The surface this binder covers is an exposed β-strand edge and the helix lying beside it, with a strip of hydrophobic side chains between them. It belongs to the hydrogenase maturation factor HypA from Eggerthellaceae. The binder, a 65-residue miniprotein, pairs its second strand with the target's edge strand and lays its second helix against the target's N-terminal helix.

Target sequence: MHELGIMTGVVESVGAAARNAGADKVLKVSLSVGVMTEAIEDALQFAFEALCEQDPLFEGAQLDITMVHPKSRCTECGLVFNHDRYHVVCPECGGFAELLEGKELRIDSIEVDIPDDEEETERKSS

Starting binder: PLFELRRRRRRNGRLLIELRVVATARRAKAVAAARGAPPPDLDDDEEMYYYFKIFFAAVAEQLQQ

In silico complex, binder last:
């Protein structure tokens, strides 16, 4: 259920960007998801498919997901280290760490299709 | 601006939009506060998703201007 709420927001933003560009079809959405958000990749895919069925702009659109693994900085010794979701302890000194990445959701890019008259207009303008 | 956007032409008339939107709990809380949204009465996990929804709504608004 959380993944549906996230994807609703993503799809709204992507759709706005695509319509602003004059596109009539979204072909691909590239998304990076932090492991520490605990969002499940398959659930995000399922939510995306469900939302795409409701909007012709997204018919047949593909969602590419990259998972972002956690990276932190130790607050005691300053070491920057990668870790998994369950072990956020500095490997050098055993101190606690501040998360630098891995708890974000990022739209990276979208690929869209532009109608011929939009392409013709651009060519005439140049 | 809550996003970075550049247009790149791809082959075959397709367009790549380099739309970069980064939602973190810190940024999303700041956006919610700026929009006057009250703090939710939710668990930490549910709170993050609440703020992410507000953040992406604000992004969509900026993209529609």
């Amino acid at each position: 259920m959380h993944e549906l709420g996230i994807m609703t927001g993503v799809v709204e933003s992507v759709g706005a960007a695509a319509r602003n560009a004059g596109a009539d079809k979204v072909l691909k959405v590239s998304l990076s998801v932090g492991v520490m958000t605990e969002a499940i990749e398959d659930a995000l895919q399922f939510a995306f498919e469900a939302l795409c069925e409701q909007d012709p702009l997204f018919e047949g659109a593909q969602l590419d997901i990259t998972m972002v693994h956690p990276k932190s900085r130790c607050t005691e010794c300053g070491l920057v280290f990668n870790h998994d979701r369950y072990h956020v302890v500095c490997p050098e000194c055993g101190g606690f760490a501040e998360l630098l990445e891995g708890k974000e959701l990022r739209i990276d890019s979208i690929e869209v299709d532009i109608p011929d008259d939009e392409e013709e207009t651009e060519r005439k303008s140049s | 601006p809550l996003f970075e956007l550049r247009r790149r032409r791809r082959r075959n008339g397709r367009l790549l939009i380099e739309l970069r939107v980064v939602a973190t709990a810190r940024r999303a809380k700041a956006v919610a506060a700026a929009r006057g949204a009250p703090p939710p009465d939710l668990d930490d996990d549910e709170e993050m998703y609440y703020y992410f929804k507000i953040f992406f709504a604000a992004v969509a608004e900026q993209l529609q201007q």

All structures and binding effects here are predicted by computation, not measured at the bench. Each design is made from the best one so far, the incumbent, and compared with it.

The first design is Arg9→Lys, in the binder's first strand, where the arginine has no lasting contact with the target. On this prediction, the mutation would leave binding about the same. Lysine finds no steady partner either, and it keeps the positive charge, so there is probably little for the target to notice. The starting binder remains the incumbent.

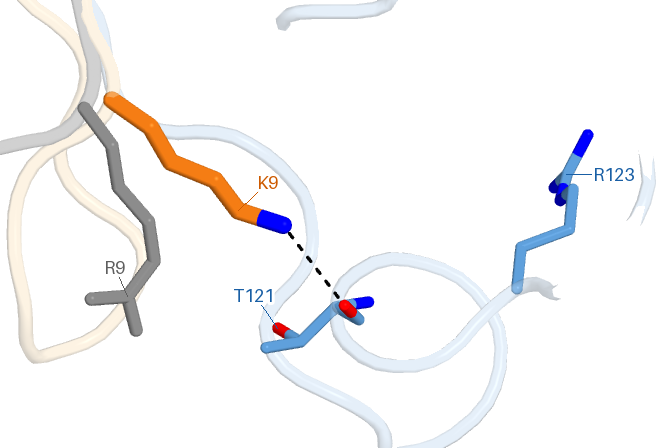
Arg9→Lys, with the old side chain in gray, the new one in orange, and target Thr121 and Arg123 in blue. Each close-up shows one of several predicted models, with close polar atoms joined by dashes; some don't hold up in repeat predictions, and the text doesn't count them.

Phe3→Tyr adds a hydroxyl to a binder loop residue that makes no steady contact with the target. The computed effect on binding is favorable. Tyrosine does not engage the target either, and although binder Arg20 stops resting against target Arg106, the contacts offer no clear explanation. Tyr3 is carried forward.

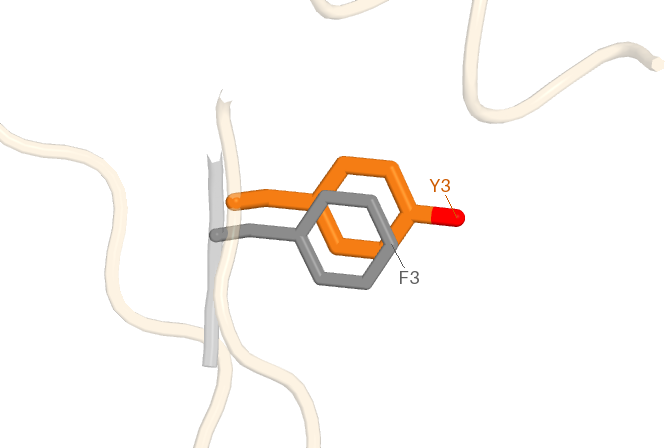
Phe3→Tyr, with no target residue near enough to be drawn.

Gly13→Met changes the loop leading into the binder's second strand, where the glycine backbone hydrogen-bonds to that of target Ile114. The variant is predicted to perform far worse than the incumbent, and no reliable bound arrangement emerges. Glycine can adopt backbone angles that other residues resist, so methionine may distort the turn or simply lack room.

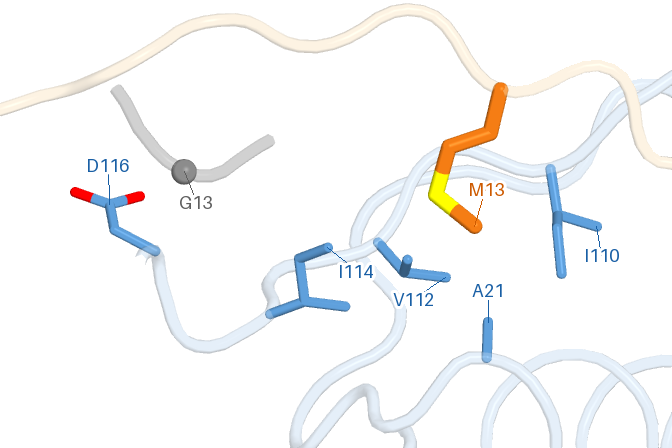
Gly13→Met, overlaid on the earlier design's pose, with target Ala21, Val112, Ile114 and Asp116.

Asp45→Asn removes a negative charge from the binder's second helix, close to the like charge of target Glu38. In the model, this variant looks like neither a better nor a worse binder than the incumbent. Asparagine only grazes target Thr37 and Glu38. The apparent repulsion probably costs little, perhaps because water screens it, and Asp45 stays.

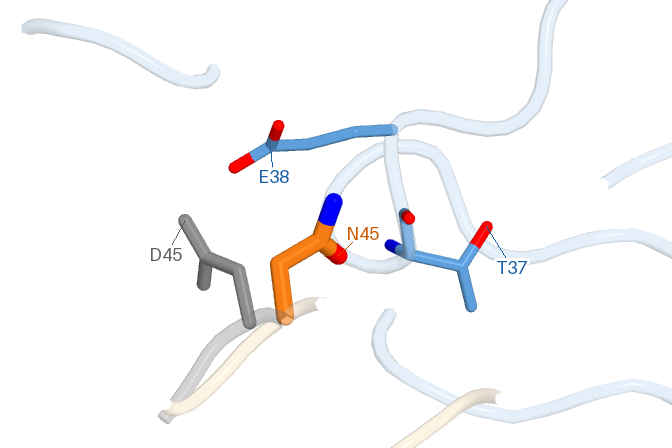
Asp45→Asn beside target Thr37 and Glu38.

Leu19→Val shortens a side chain in the binder's pairing strand that rests on target Ile107. The prediction is that binding would be much weaker. Valine still touches Ile107 and adds a backbone hydrogen bond to target Asp108, with new packing elsewhere, but the bond between binder Gly13 and target Ile114 is lost. The shorter, β-branched side chain may fill the hydrophobic strip less well and shift the strand. New contacts alone do not make an improvement.

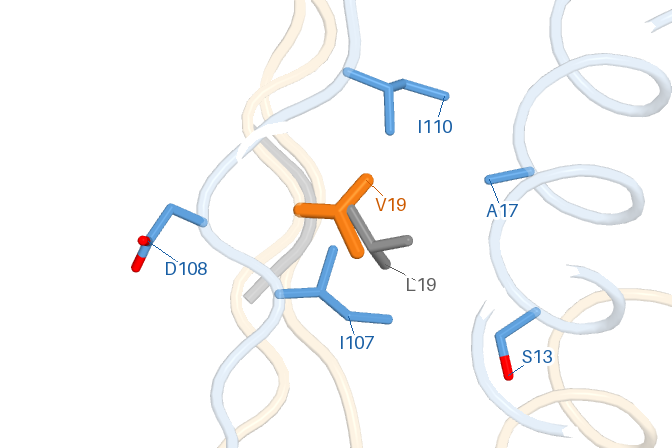
Leu19→Val among target Ser13, Ala17, Ile107, Asp108 and Ile110.

The next design combines Ile17→Tyr, Leu19→Lys, Val21→Asp and Val59→Met. Binder Ile17 lies against target Ile110 and Val112, binder Leu19 and Val21 against target Ile107, and binder Val59 just reaches target Ser13. The predicted effect on binding is strongly unfavorable. The binder can no longer be placed with confidence. Putting charges into a hydrophobic strip is a plausible cause, since they must shed water to enter, but the four effects cannot be separated.

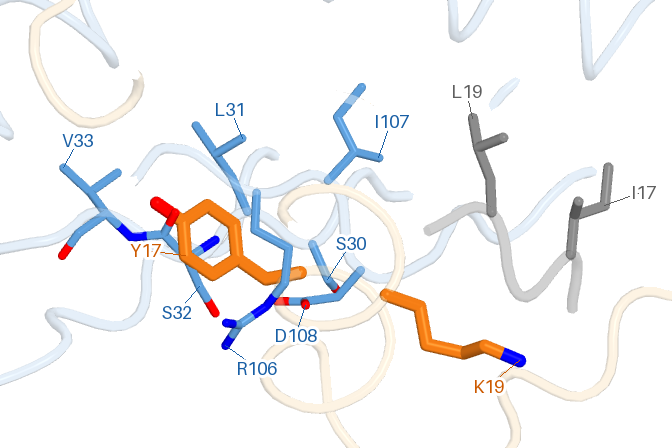
Ile17→Tyr and Leu19→Lys, overlaid on the earlier pose, with target Ser30 to Val33 and Arg106 to Asp108.

Asp45→Glu lengthens the binder's acidic side chain near target Glu38. Against the target, the modelled variant performs on par with the incumbent. The like charges remain close, and a new salt bridge between binder Arg20 and target Asp108 brings no evident benefit. Together with the asparagine result, this suggests a tolerant position. The incumbent is unchanged.

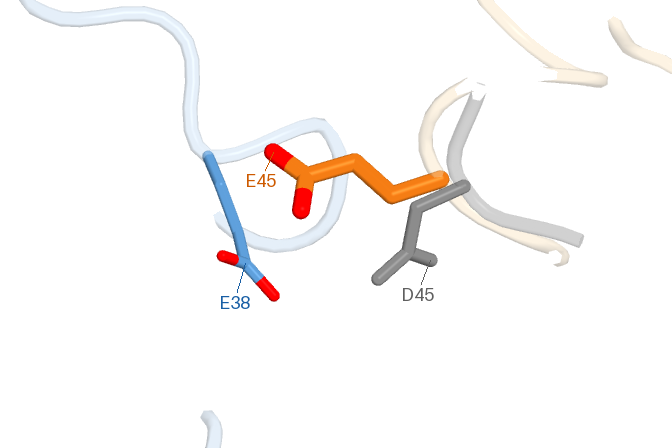
Asp45→Glu next to target Glu38.

Arg9→Ser, Ile17→Pro, Glu18→Phe and Arg20→Ser come together. In the incumbent, Arg9 touches target Glu119, and Ile17 pairs its backbone with target Ile110. Binder Glu18 brushes target Asp108 and Ser109, while binder Arg20 sits near target Arg106. The variant looks like a far worse binder in the prediction, with no dependable pose. Proline lacks the amide hydrogen that strand pairing uses, which makes it the leading suspect, though it is not tested alone.

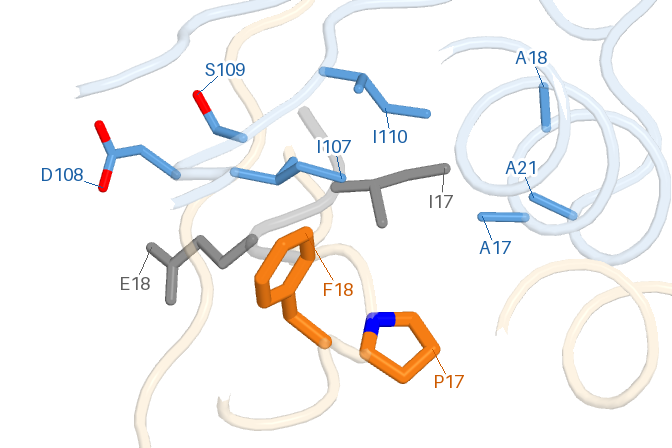
Glu18→Phe and Ile17→Pro, overlaid on the earlier pose, with target Ala17, Ala21 and Ile107 to Ile110.

Phe56→Leu alters the binder's second helix where the ring spans target Ile6, Gly9, Val10, Leu105 and Ile107. On this prediction, the mutation would strengthen binding. Leucine keeps the contacts with Gly9 and Leu105, its backbone hydrogen-bonds to target Ser13, and binder Leu63 now meets target Ala16. A smaller hydrophobic side chain may let the helices settle together more comfortably, even though it touches less. Leu56 joins Tyr3 in the incumbent.

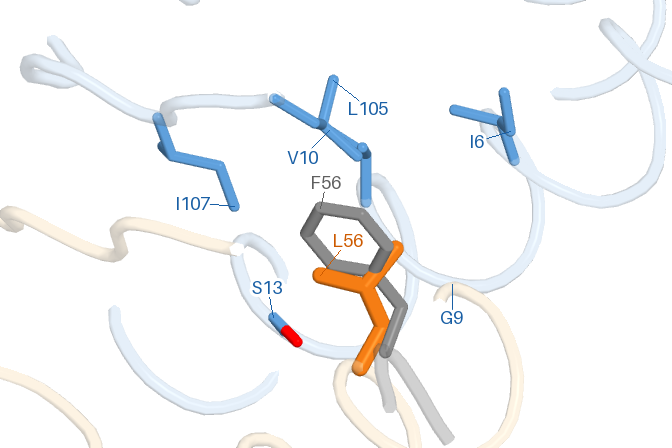
Phe56→Leu among target Ile6, Gly9, Val10, Ser13, Leu105 and Ile107.

Arg10→Leu replaces a residue of the binder's first strand that leans on target Glu120. The computed call on binding is unfavorable. Leucine lies against target Glu111 instead, while binder Arg9 gains a salt bridge to target Glu119. Losing a positive charge near the target's acidic tail may be costly when that arginine is in contact with it. Arg10 is retained.

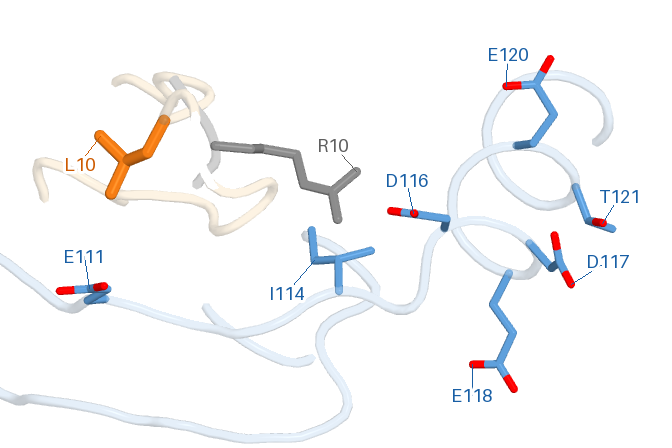
Arg10→Leu with target Glu111, Ile114, Asp116 and Glu120.

Another design brings Asn12→Gly, Leu15→Tyr, Ala25→Leu and Asp45→Glu. Binder Asn12 has no steady partner, while binder Leu15 pairs its backbone with target Val112 and touches both Val112 and Ile114. Binder Ala25 grazes target Lys103, and binder Asp45 lies near target Glu38. This variant is predicted to perform better than the incumbent, and all four mutations are kept.

Tyr15 preserves the backbone pairing and the Ile114 contact, Gly12 brushes target Asp113, Leu25 has no lasting contact, and Glu45 stays near Glu38. Glycine might ease the turn, or tyrosine might cover Ile114 well, but neither can be given the credit. Only Asp45→Glu has been tried alone, and it was neutral in an earlier incumbent.

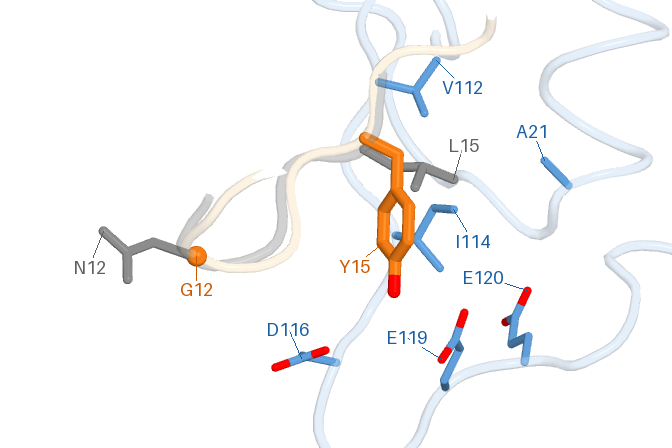
Leu15→Tyr and Asn12→Gly with target Ala21, Val112, Ile114 and Asp116.

Arg10→Leu returns in this new background, where the binder's arginine only skims target Glu111. The modelled variant looks like neither a better nor a worse binder, and it is not adopted. Leucine again lies against Glu111, and binder Leu16 gains contact with target Ser109. Arg10 no longer leans on target Glu120 in this incumbent, so there may be less to lose. A mutation's effect can depend on the design around it.

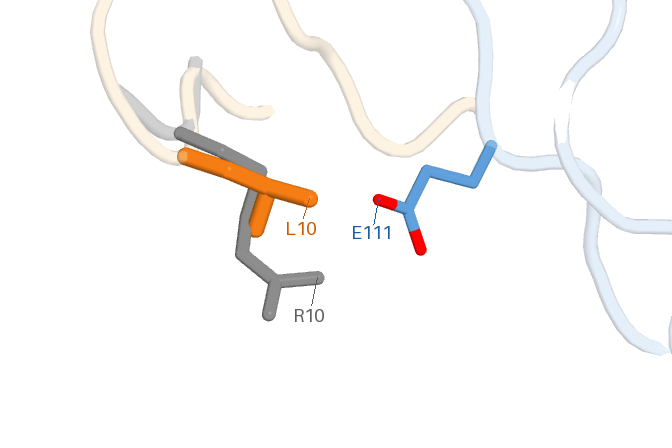
Arg10→Leu beside target Glu111.

Asp44→Glu lengthens a residue early in the binder's second helix that has no steady target contact. The mutation is expected to weaken binding, so Asp44 stays. Glutamate makes only glancing contact with target Lys103, which does not explain the loss. Aspartate often stabilizes the start of a helix, so the cause could lie within the binder.

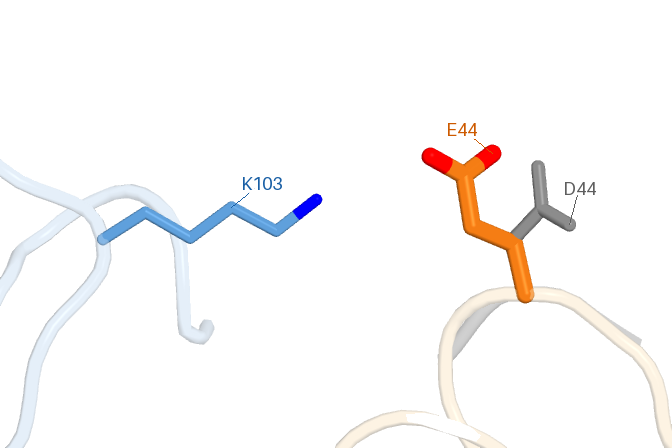
Asp44→Glu near target Lys103.

Leu56→Phe puts the ring back where the binder's leucine now touches target Ile6, Gly9 and Leu105. The predicted effect on binding is unfavorable. Phenylalanine reaches target Gly9, Val10, Leu105 and Ile107, and its backbone also hydrogen-bonds to target Ser13, so that bond is unlikely to explain leucine's advantage. The exchange favors leucine in both directions, which points to side-chain size or shape.

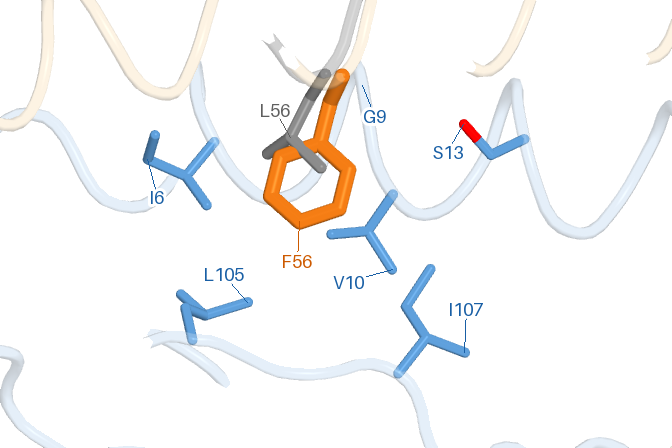
Leu56→Phe among target Ile6, Gly9, Val10, Ser13, Leu105 and Ile107.

Leu16→Ile, Val21→Tyr, Met48→Phe and Leu56→Lys change both halves of the interface. In the binder's strand, Leu16 brushes target Ser109 and Ile110, and Val21 pairs with target Ile107. In its helix, Met48 rests on target Thr37 and Lys103, and Leu56 on target Ile6, Gly9 and Leu105. The variant is computed to perform far worse than the incumbent and yields no trustworthy complex. Lysine in a nonpolar site and crowding by tyrosine are both plausible causes, though neither is isolated.

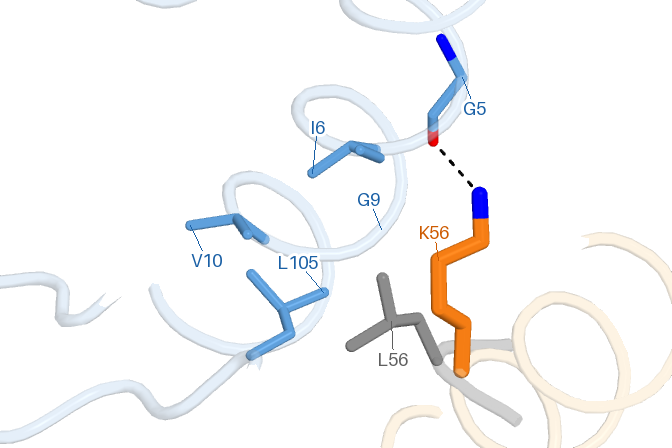
Leu56→Lys with target Gly5, Ile6, Gly9, Val10 and Leu105.

Leu63→Arg sits near the end of the binder's second helix, where leucine covers target Ser13 and Ala17 and its backbone hydrogen-bonds to target Asn20. In the prediction, the variant looks like a much worse binder. Arginine only grazes Ala17 and Asn20, and the hydrogen bond is gone. These small target side chains probably form a shallow patch that suits leucine and offers little to a long, charged group.

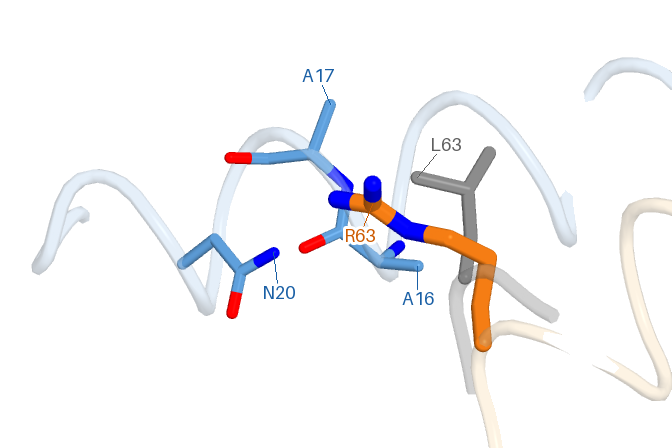
Leu63→Arg, with the old binder overlaid on the new pose, beside target Ala16, Ala17 and Asn20.

Tyr15→Trp, Val22→Ile, Met48→Lys and Leu63→Ile are made together. Binder Tyr15 touches target Ile114, and binder Val22 touches target Arg106. Binder Met48 lies on target Thr37 and Lys103, and binder Leu63 on target Ser13 and Ala17. On this prediction, binding would be far weaker.

Trp15 and Ile22 keep their predecessors' contacts. Lys48 leaves Lys103 but gains a hydrogen bond to the Thr37 backbone and a salt bridge to target Glu38, while Ile63 adds target Ala16 and loses the bond to target Asn20. That bond also disappears with Arg63, which makes position 63 a suspect, although any of the four mutations could contribute.

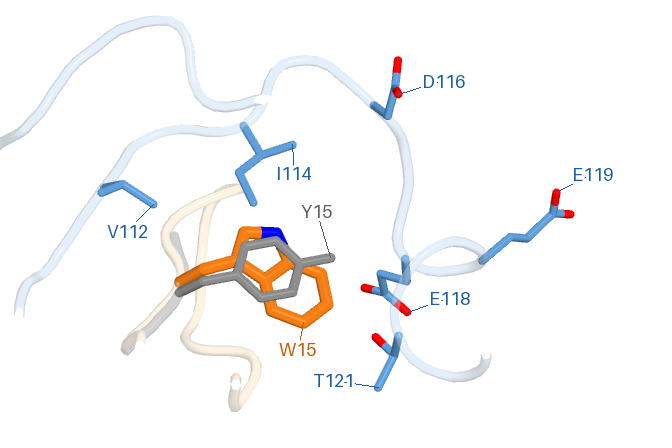
Tyr15→Trp with target Val112, Ile114, Asp116 and Glu118.

Arg9→Asp, Ile17→Leu, Val21→Phe and Gln64→Leu form another set. Binder Arg9 skims target Asp116, and binder Gln64 skims target Glu12 and Ala16. Binder Ile17 and Val21 pair with and lie against target Ile110 and Ile107, respectively. The computed call on binding is strongly unfavorable.

The backbone pairing survives and packing spreads: Leu17 reaches target Ala21, Phe21 reaches target Ser13, and Leu64 settles on Ala16, while Asp9 has no steady partner. These contacts do not account for the loss. Replacing strand-favoring β-branched residues, or adding an acid near the target's acidic tail, might be responsible.

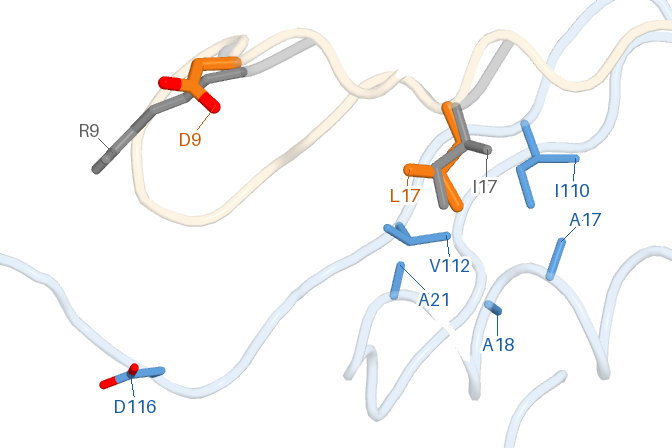
Ile17→Leu and Arg9→Asp with target Ala17, Ala21, Ile110, Val112 and Asp116.

The best design overall carries Phe3→Tyr, Asn12→Gly, Leu15→Tyr, Ala25→Leu, Asp45→Glu and Phe56→Leu. It is predicted to bind far better than the starting binder, and its interface is modelled with confidence.

Final binder: PLYELRRRRRRGGRYLIELRVVATLRRAKAVAAARGAPPPDLDDEEEMYYYFKIFLAAVAEQLQQ

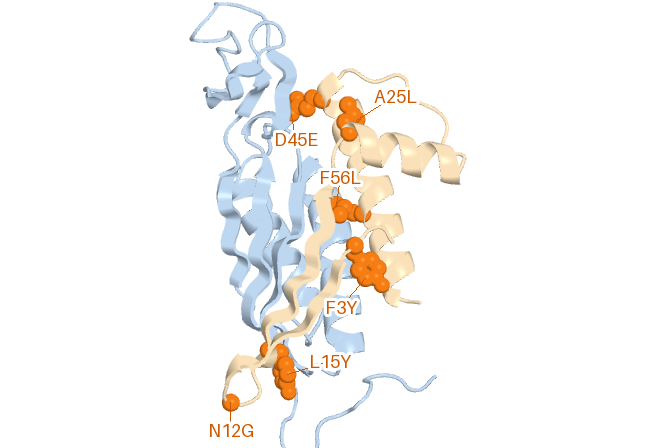
The whole final complex, with the target in pale blue, the binder in pale orange, and side chains that differ from the start as orange spheres.

The predictions favor a binder that extends the target's sheet, with the backbones of binder Gly13, Tyr15, Ile17, Val21 and Ala23 bonded to target Ile114, Val112, Ile110, Ile107 and Leu105, respectively. They favor glycine at binder position 13 and leucine over valine at 19. Medium-sized, β-branched hydrophobic residues appear to suit 17 and 21, and tyrosine is accommodated at 15, although the evidence for those three comes from combined mutations.

On the binder's helix, they favor leucine over phenylalanine at 56, facing target Gly9 and Leu105, and leucine at 63, over target Ser13 and Ala17. Binder Met48, Tyr49 and Phe52 complete the modelled packing but are not tested individually. Position 45 accepts aspartate, asparagine or glutamate, while Tyr3 and Asp44 are preferred for reasons the contacts do not show.

The predictions argue against charge in the hydrophobic strip or at binder position 63, and, less directly, against proline in the pairing strand and large rings at position 21. Above all, this target appears to favor intact strand pairing and well-fitted hydrophobic side chains over added bulk or extra salt bridges at the rim.